A tryptophan, the only one in the target's sequence, lies on a helix among leucine, isoleucine and charged side chains. It marks the binding site considered here, on an RGS domain-containing protein from Spiruromorpha. The binder is a helical minibinder of 85 residues. All structures and outcomes that follow are computed, and none comes from an experiment.

Target sequence: MRNIHAEENLRFWESIIEFKQTKNKSPAMLNMGRNIQKQYLVEGAHNEVIYFCHSGVRQLIEKRINEKDVDSTLFDEAVKHVEQVLRNDPYVRFLQSTEYNDLLAKLK

Starting binder sequence: SSLMRIFMSMKLSAARAVAAELAAEDDDDDDDDDDDEKRKKLAARIRSLLTSAYATRVKKLGGSPFLKEMAKFLTDMMVEDIMNQ

Predicted complex (target, then binder):
């Protein structure tokens, strides 16, 4: 279950980086922003970890797109959420190993 | 999917790099350093190692801007974990 949500977050993030490569404030950037919103931000059932439960971020993006107020920063707050989801991945084999965690505790 | 596989593969590479670096340090640990100094030195070595290793790997994977952002995120995350854990 979590891997499926992580994959959507990775695709969303990839789309945002491509969006940022577009000429800033261009009509192409506006069109890409609309497509990203439609694909990732309006499909959503929310889940409990959940980038979809940040309705304030989603609604601000929607408002800015509707007002054609689109620049490279449009999704920056959403990217922060994506990063938090990816940081909270509960299992990276090394990061949860007893030996690694013991070492980090010793260095405190 | 290929993005998830790449992400997990790069994450595993980071874990392996840290493990190798820790194994190399156990015999020559400087006991005069306090725990904050040891943590800073480890974090700096890991940042340098991952920056170089990820630059090579991103280039082999095609060098996309997203892969560069992913590499930066994973490097920063590992360094932050070391500094805060």
């Amino acid at each position: 279950m979590r891997n499926i949500h992580a994959e959507e977050n990775l695709r969303f993030w990839e789309s945002i980086i491509e969006f940022k490569q577009t000429k800033n404030k261009s009509p192409a950037m506006l069109n890409m922003g609309r497509n990203i919103q439609k694909q990732y931000l309006v499909e959503g059932a929310h889940n409990e970890v959940i980038y979809f439960c940040h309705s304030g971020v989603r609604q601000l993006i929607e408002k800015r797109i509707n007002e054609k107020d689109v620049d490279s920063t449009l999704f920056d707050e959403a990217v922060k959420h994506v990063e938090q989801v990816l940081r909270n991945d509960p299992y990276v084999r090394f990061l949860q190993s007893t030996e690694y965690n013991d070492l980090l505790a010793k260095l405190k | 999917s290929s993005l998830m596989r790449i992400f997990m593969s790069m994450k595993l590479s980071a874990a392996r790099a840290v493990a190798a670096e820790l194994a190399a340090e156990d015999d020559d640990d400087d006991d005069d350093d306090d725990d904050d100094e040891k943590r800073k030195k480890l974090a700096a070595r890991i940042r340098s190692l991952l920056t170089s290793a990820y630059a090579t790997r991103v280039k082999k994977l095609g060098g996309s801007p997203f892969l560069k952002e992913m590499a930066k995120f994973l490097t920063d995350m590992m360094v932050e974990d070391i500094m805060n854990q």

In the starting model, the binder's first helix places Leu3, Met4 and Phe7 around the target's Leu10 and continues toward the target's Tyr100 and Leu103. Its third helix brings Phe66 and Phe73 against the target's Trp13. Each trial makes one swap in the best design so far and is judged against that design.

The first trial, Phe73Ile, scores far below the starting design. In the binder's third helix, Phe73 rests against the target's Trp13, Glu83, Leu86 and Arg87. With isoleucine, the complex cannot be modelled reliably, so there are no new contacts to compare. Isoleucine is hydrophobic, but it is smaller and branches close to the backbone, and it probably cannot cover the same surface as a flat ring.

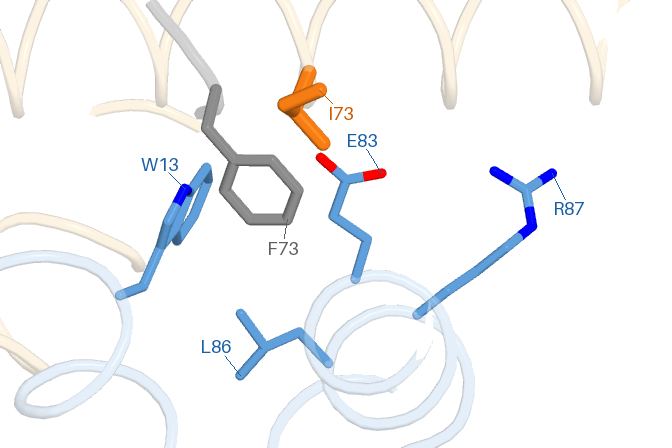
Phe73Ile beside the target's Trp13, Glu83, Leu86 and Arg87, with the old side chain in gray, the new one in orange and target residues in blue. Each close-up shows one of several predicted models, with close polar atoms joined by dashes; the text follows the consensus of the predictions, so the two can differ.

With Phe73Asp, predicted affinity is much lower, and the binder's placement is again uncertain. Aspartate would put a short, charged group beside the target's Trp13 and Leu86, and near the like charge of Glu83. The neighboring Arg87 apparently offers too little compensation.

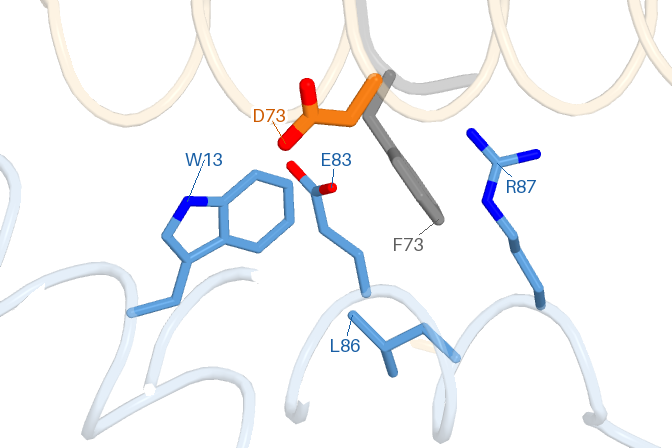
Phe73Asp, laid onto the earlier design's pose, with the target's Trp13, Glu83, Leu86 and Arg87.

Phe73Leu underperforms in silico. Leucine touches the same target residues as phenylalanine, and the binder's Ile82 gains a contact with the target's Leu107. Reaching the same neighbors need not mean fitting them equally well, and the ring may supply a breadth of packing that leucine lacks. Phe73 stays.

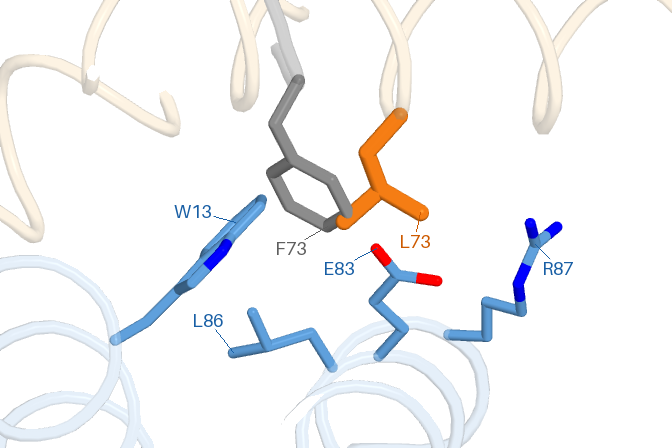
Phe73Leu with the target's Trp13, Glu83, Leu86 and Arg87.

Ala15Ser comes out ahead in the prediction. The alanine, in the binder's first helix, has no lasting contact with the target. Serine lies against the target's Glu99 and forms a hydrogen bond to it, while the binder's Asp81 now meets the target's Tyr100. A small hydroxyl suits an acidic neighbor because it can donate a hydrogen bond while adding little bulk, which plausibly explains the gain. Ser15 is carried forward in the best design so far.

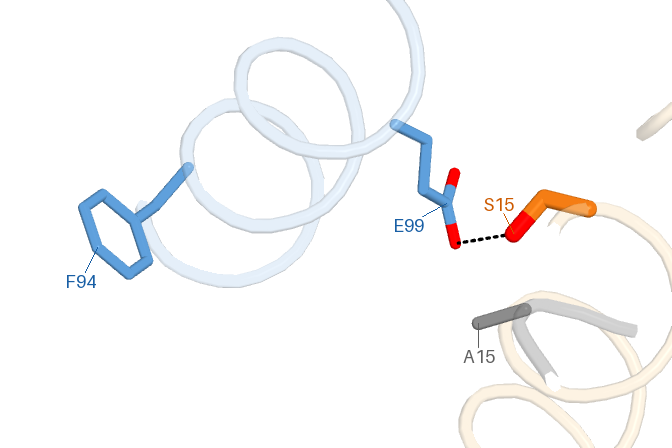
Ala15Ser with the target's Phe94 and Glu99.

The next swap, Met77Arg, is greatly inferior by the score. In the current model, this third-helix methionine lies against the target's Arg87, Val92 and Gln96, with a backbone hydrogen bond to Gln96. The arginine variant yields no dependable arrangement of the two proteins. A likely difficulty is that it replaces nonpolar packing with a positive charge close to the target's own Arg87.

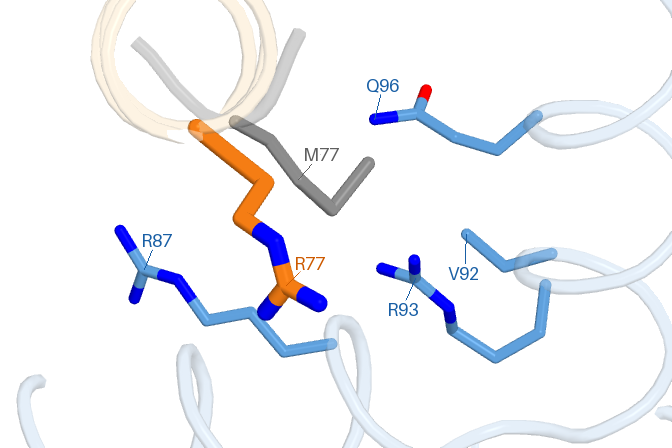
Met77Arg, laid onto the earlier design's pose, with the target's Arg87, Val92, Arg93 and Gln96.

Asp26Val leaves the score essentially unchanged. The aspartate sits in a binder loop and only grazes the target's Lys106, and valine makes no persistent contact. Elsewhere, the binder's Lys11 trades packing against the target's Leu95, Gln96 and Glu99 for hydrogen bonds to the nearby backbone. Position 26 seems too peripheral to matter much, and the swap is not kept.

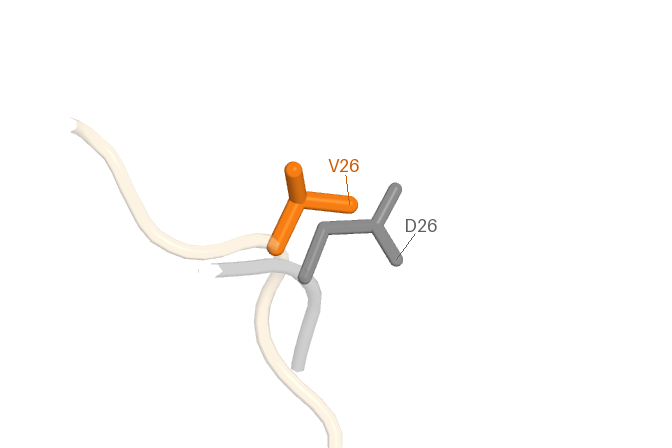
Asp26Val, with no target residue near enough to be drawn.

For Lys11Arg, predicted affinity is lower. The binder's Lys11, in the first helix, lies along the target's Leu95, Gln96 and Glu99, making a hydrogen bond to Gln96 and a salt bridge with Glu99. Arginine keeps the packing and the salt bridge, but its hydrogen bond goes to the backbone of Val92. Such similar contacts do not readily explain the decline, though they show that conserving a charge does not guarantee the same result.

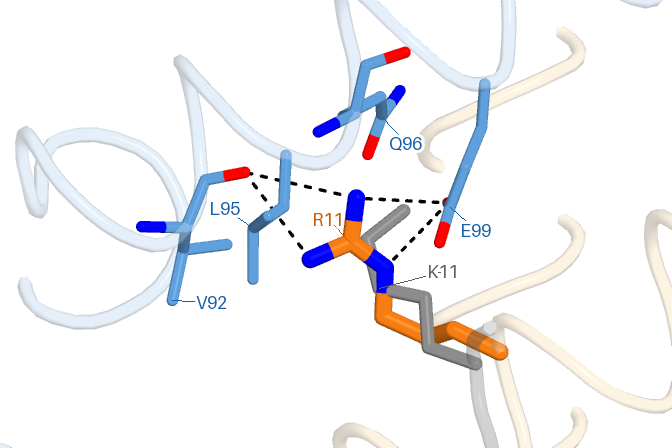
Lys11Arg with the target's Val92, Leu95, Gln96 and Glu99.

Leu3Phe falls far behind in the prediction. Near the start of the first helix, Leu3 touches the target's Leu10, Arg11 and Glu14 and makes a backbone hydrogen bond to Glu7. Phenylalanine retains only the contact with Leu10. The binder's Met4 also loses the target's Leu10, and its Lys11 and Asp81 no longer pack against the target's Gln96. These scattered losses suggest that the ring is too bulky here and disturbs how the binder sits.

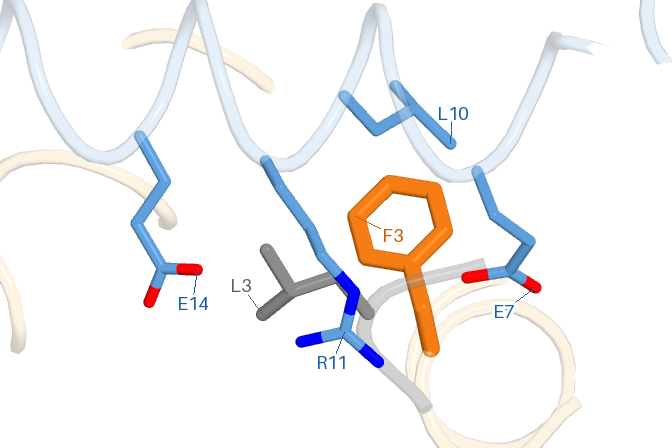
Leu3Phe with the target's Glu7, Leu10, Arg11 and Glu14.

Asp81Gln scores well below the best design so far. From the third helix, Asp81 forms a salt bridge with the target's Arg93 and a hydrogen bond to Gln96, and it touches Tyr100. Glutamine is longer and uncharged, so it cannot preserve the salt bridge. That loss may be the cause, but the variant's model is too uncertain to confirm it.

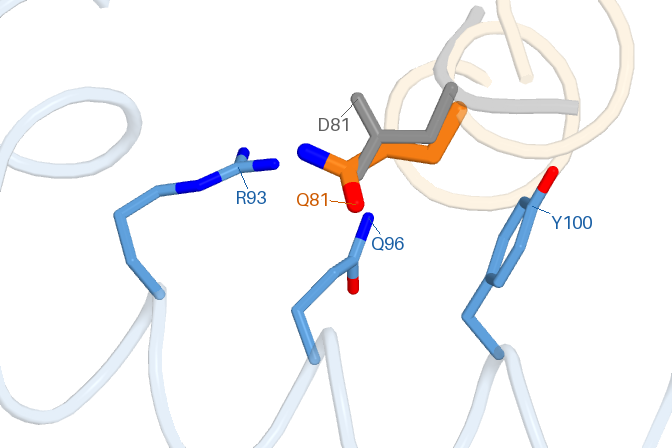
Asp81Gln, laid onto the earlier design's pose, with the target's Arg93, Gln96 and Tyr100.

Phe73Met underperforms in silico by a wide margin. Methionine still reaches the target's Trp13, Glu83 and Leu86, but no longer Arg87. The binder's Leu3 and Met4 lose their backbone hydrogen bonds to the target's Glu7, and new contacts from the binder's Lys11 and Gln85 do not make up the difference. Since isoleucine, leucine and methionine all fall short, position 73 appears to need the size and shape of a ring as well as hydrophobicity.

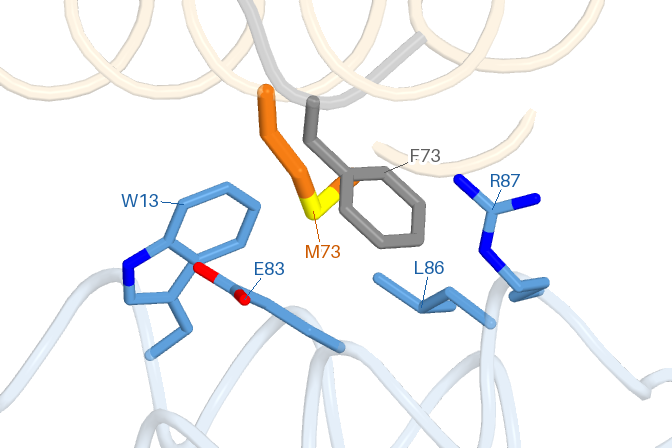
Phe73Met with the target's Trp13, Glu83, Leu86 and Arg87.

Gln85Arg scores about level with the best design so far. The binder's terminal glutamine touches the target's Tyr100, whereas arginine touches Leu104. The binder's Lys11 gives up its salt bridge with the target's Glu99 and gains hydrogen bonds to the backbone of Val92 and Arg93. The exchanges seem to balance, and Gln85 remains.

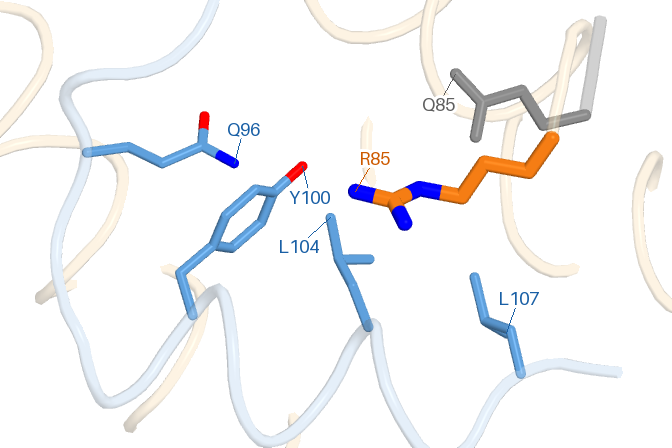
Gln85Arg with the target's Gln96, Tyr100, Leu104 and Leu107.

Phe7Leu makes no appreciable difference to predicted affinity. The first-helix phenylalanine contacts the target's Leu10, Leu86 and Val92, while leucine reaches only Leu10. The binder's Met4, however, picks up the target's Tyr91 and Val92, perhaps offsetting the smaller side chain, and its Lys11 again loses the bridge to the target's Glu99. The ring seems more dispensable here than at position 73, but the swap brings no advantage and is not kept.

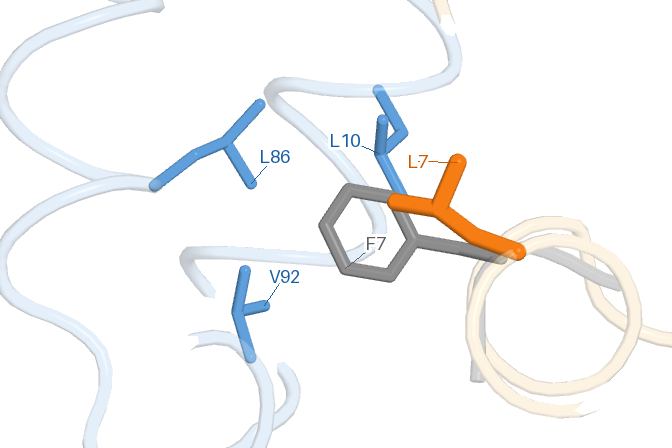
Phe7Leu with the target's Leu10, Leu86 and Val92.

Gln85Val is inferior by the score. Valine exchanges the contact with the target's Tyr100 for contacts with Leu104, Leu107 and Lys108, a seemingly good match for a nonpolar group. At the other end of the interface, though, the binder's Leu3 and Met4 lose their backbone hydrogen bonds to the target's Glu7. The local gain may come at the cost of the overall fit.

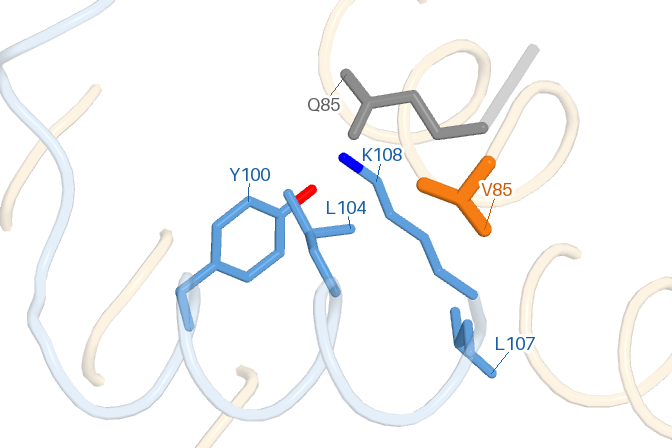
Gln85Val with the target's Tyr100, Leu104, Leu107 and Lys108.

Leu3Val comes out roughly even in the prediction and is not carried forward. Valine keeps the target's Leu10 but loses Arg11 and Glu14, and the backbone hydrogen bonds from binder positions 3 and 4 to the target's Glu7 disappear. Phenylalanine also kept only Leu10 yet fared much worse, so its bulk is a likelier cause than the missing contacts. Evidently the bonds to Glu7 are not decisive by themselves either.

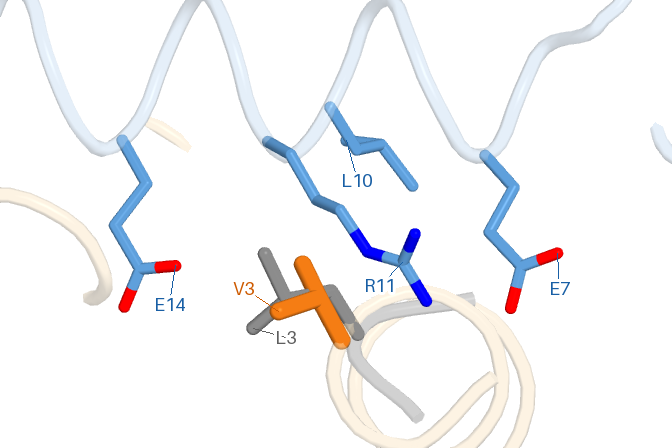
Leu3Val with the target's Glu7, Leu10, Arg11 and Glu14.

Lys11Leu outperforms the best design so far in silico. The lysine's hydrogen bond to the target's Gln96 and salt bridge with Glu99 are gone, and the binder shifts so that leucine lies against the target's Tyr91 and Phe94. The binder's Met4 and Phe7 gain the target's Pro90, while its Phe7, Met8 and Leu42 release the target's Val92, Leu95 and Leu107, respectively. A nonpolar side chain against aromatic rings, together with the new seating, probably outweighs the lost polar contacts. Leu11 is carried forward alongside Ser15.

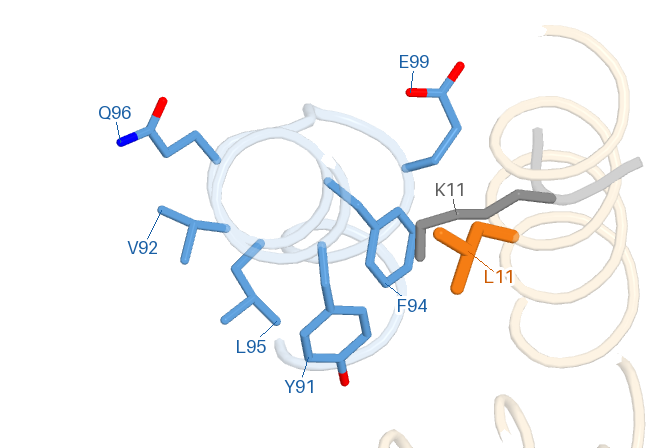
Lys11Leu with the target's Tyr91, Val92, Phe94, Leu95, Gln96 and Glu99.

With Leu11Glu, predicted affinity is far lower. The binder shifts again, and glutamate touches the target's Val92 and Gln96 in place of Tyr91 and Phe94. The binder's Met4 loses the target's Asn3, and both Leu3 and Met4 lose their backbone bonds to the target's Glu7. Lysine, arginine and glutamate all trail leucine here, which suggests that the aromatic patch is poorly served by a charge of either sign.

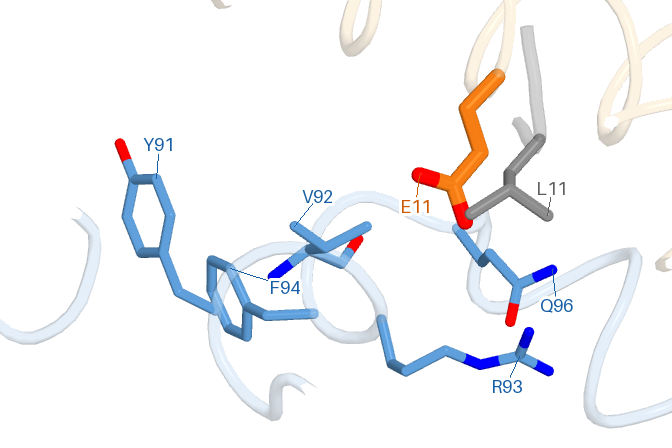
Leu11Glu with the target's Tyr91, Val92, Arg93, Phe94 and Gln96.

The best design overall combines Ala15Ser and Lys11Leu. It scores above the starting design, and its interface is predicted with confidence.

Final binder sequence: SSLMRIFMSMLLSASRAVAAELAAEDDDDDDDDDDDEKRKKLAARIRSLLTSAYATRVKKLGGSPFLKEMAKFLTDMMVEDIMNQ

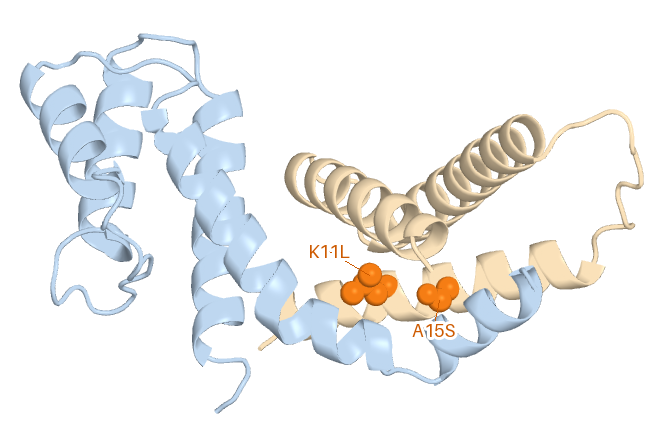
The whole final complex, with the target in pale blue, the binder in pale orange and the side chains that differ from the start as orange spheres.

For this target, the predictions favor nonpolar packing bordered by well-placed polar groups. The binder's Phe73 is best left aromatic against the target's Trp13 and Leu86, with Phe66 alongside. Position 11 favors leucine against the target's Tyr91 and Phe94, a patch also covered by the binder's Met78. Around the target's Leu10, position 3 accepts leucine or valine, and position 7 phenylalanine or leucine.

Among the polar positions, the predictions prefer serine to alanine at 15, next to the target's Glu99, and aspartate to glutamine at 81. Both comparisons precede the shift in pose. In the final model, Ser15 rests against the target's Phe94 and Glu99, Asp81 hydrogen-bonds to the target's Tyr91, and the salt bridges join the binder's Arg16 and Glu80 to the target's Glu99 and Arg87, respectively.

The swaps tried at positions 26 and 85 offer no predicted gain. The predictions argue against a bulky ring at 3, a charge at 11, an aliphatic or acidic replacement at 73, arginine in place of methionine at 77, loss of the acid at 81, and valine at 85.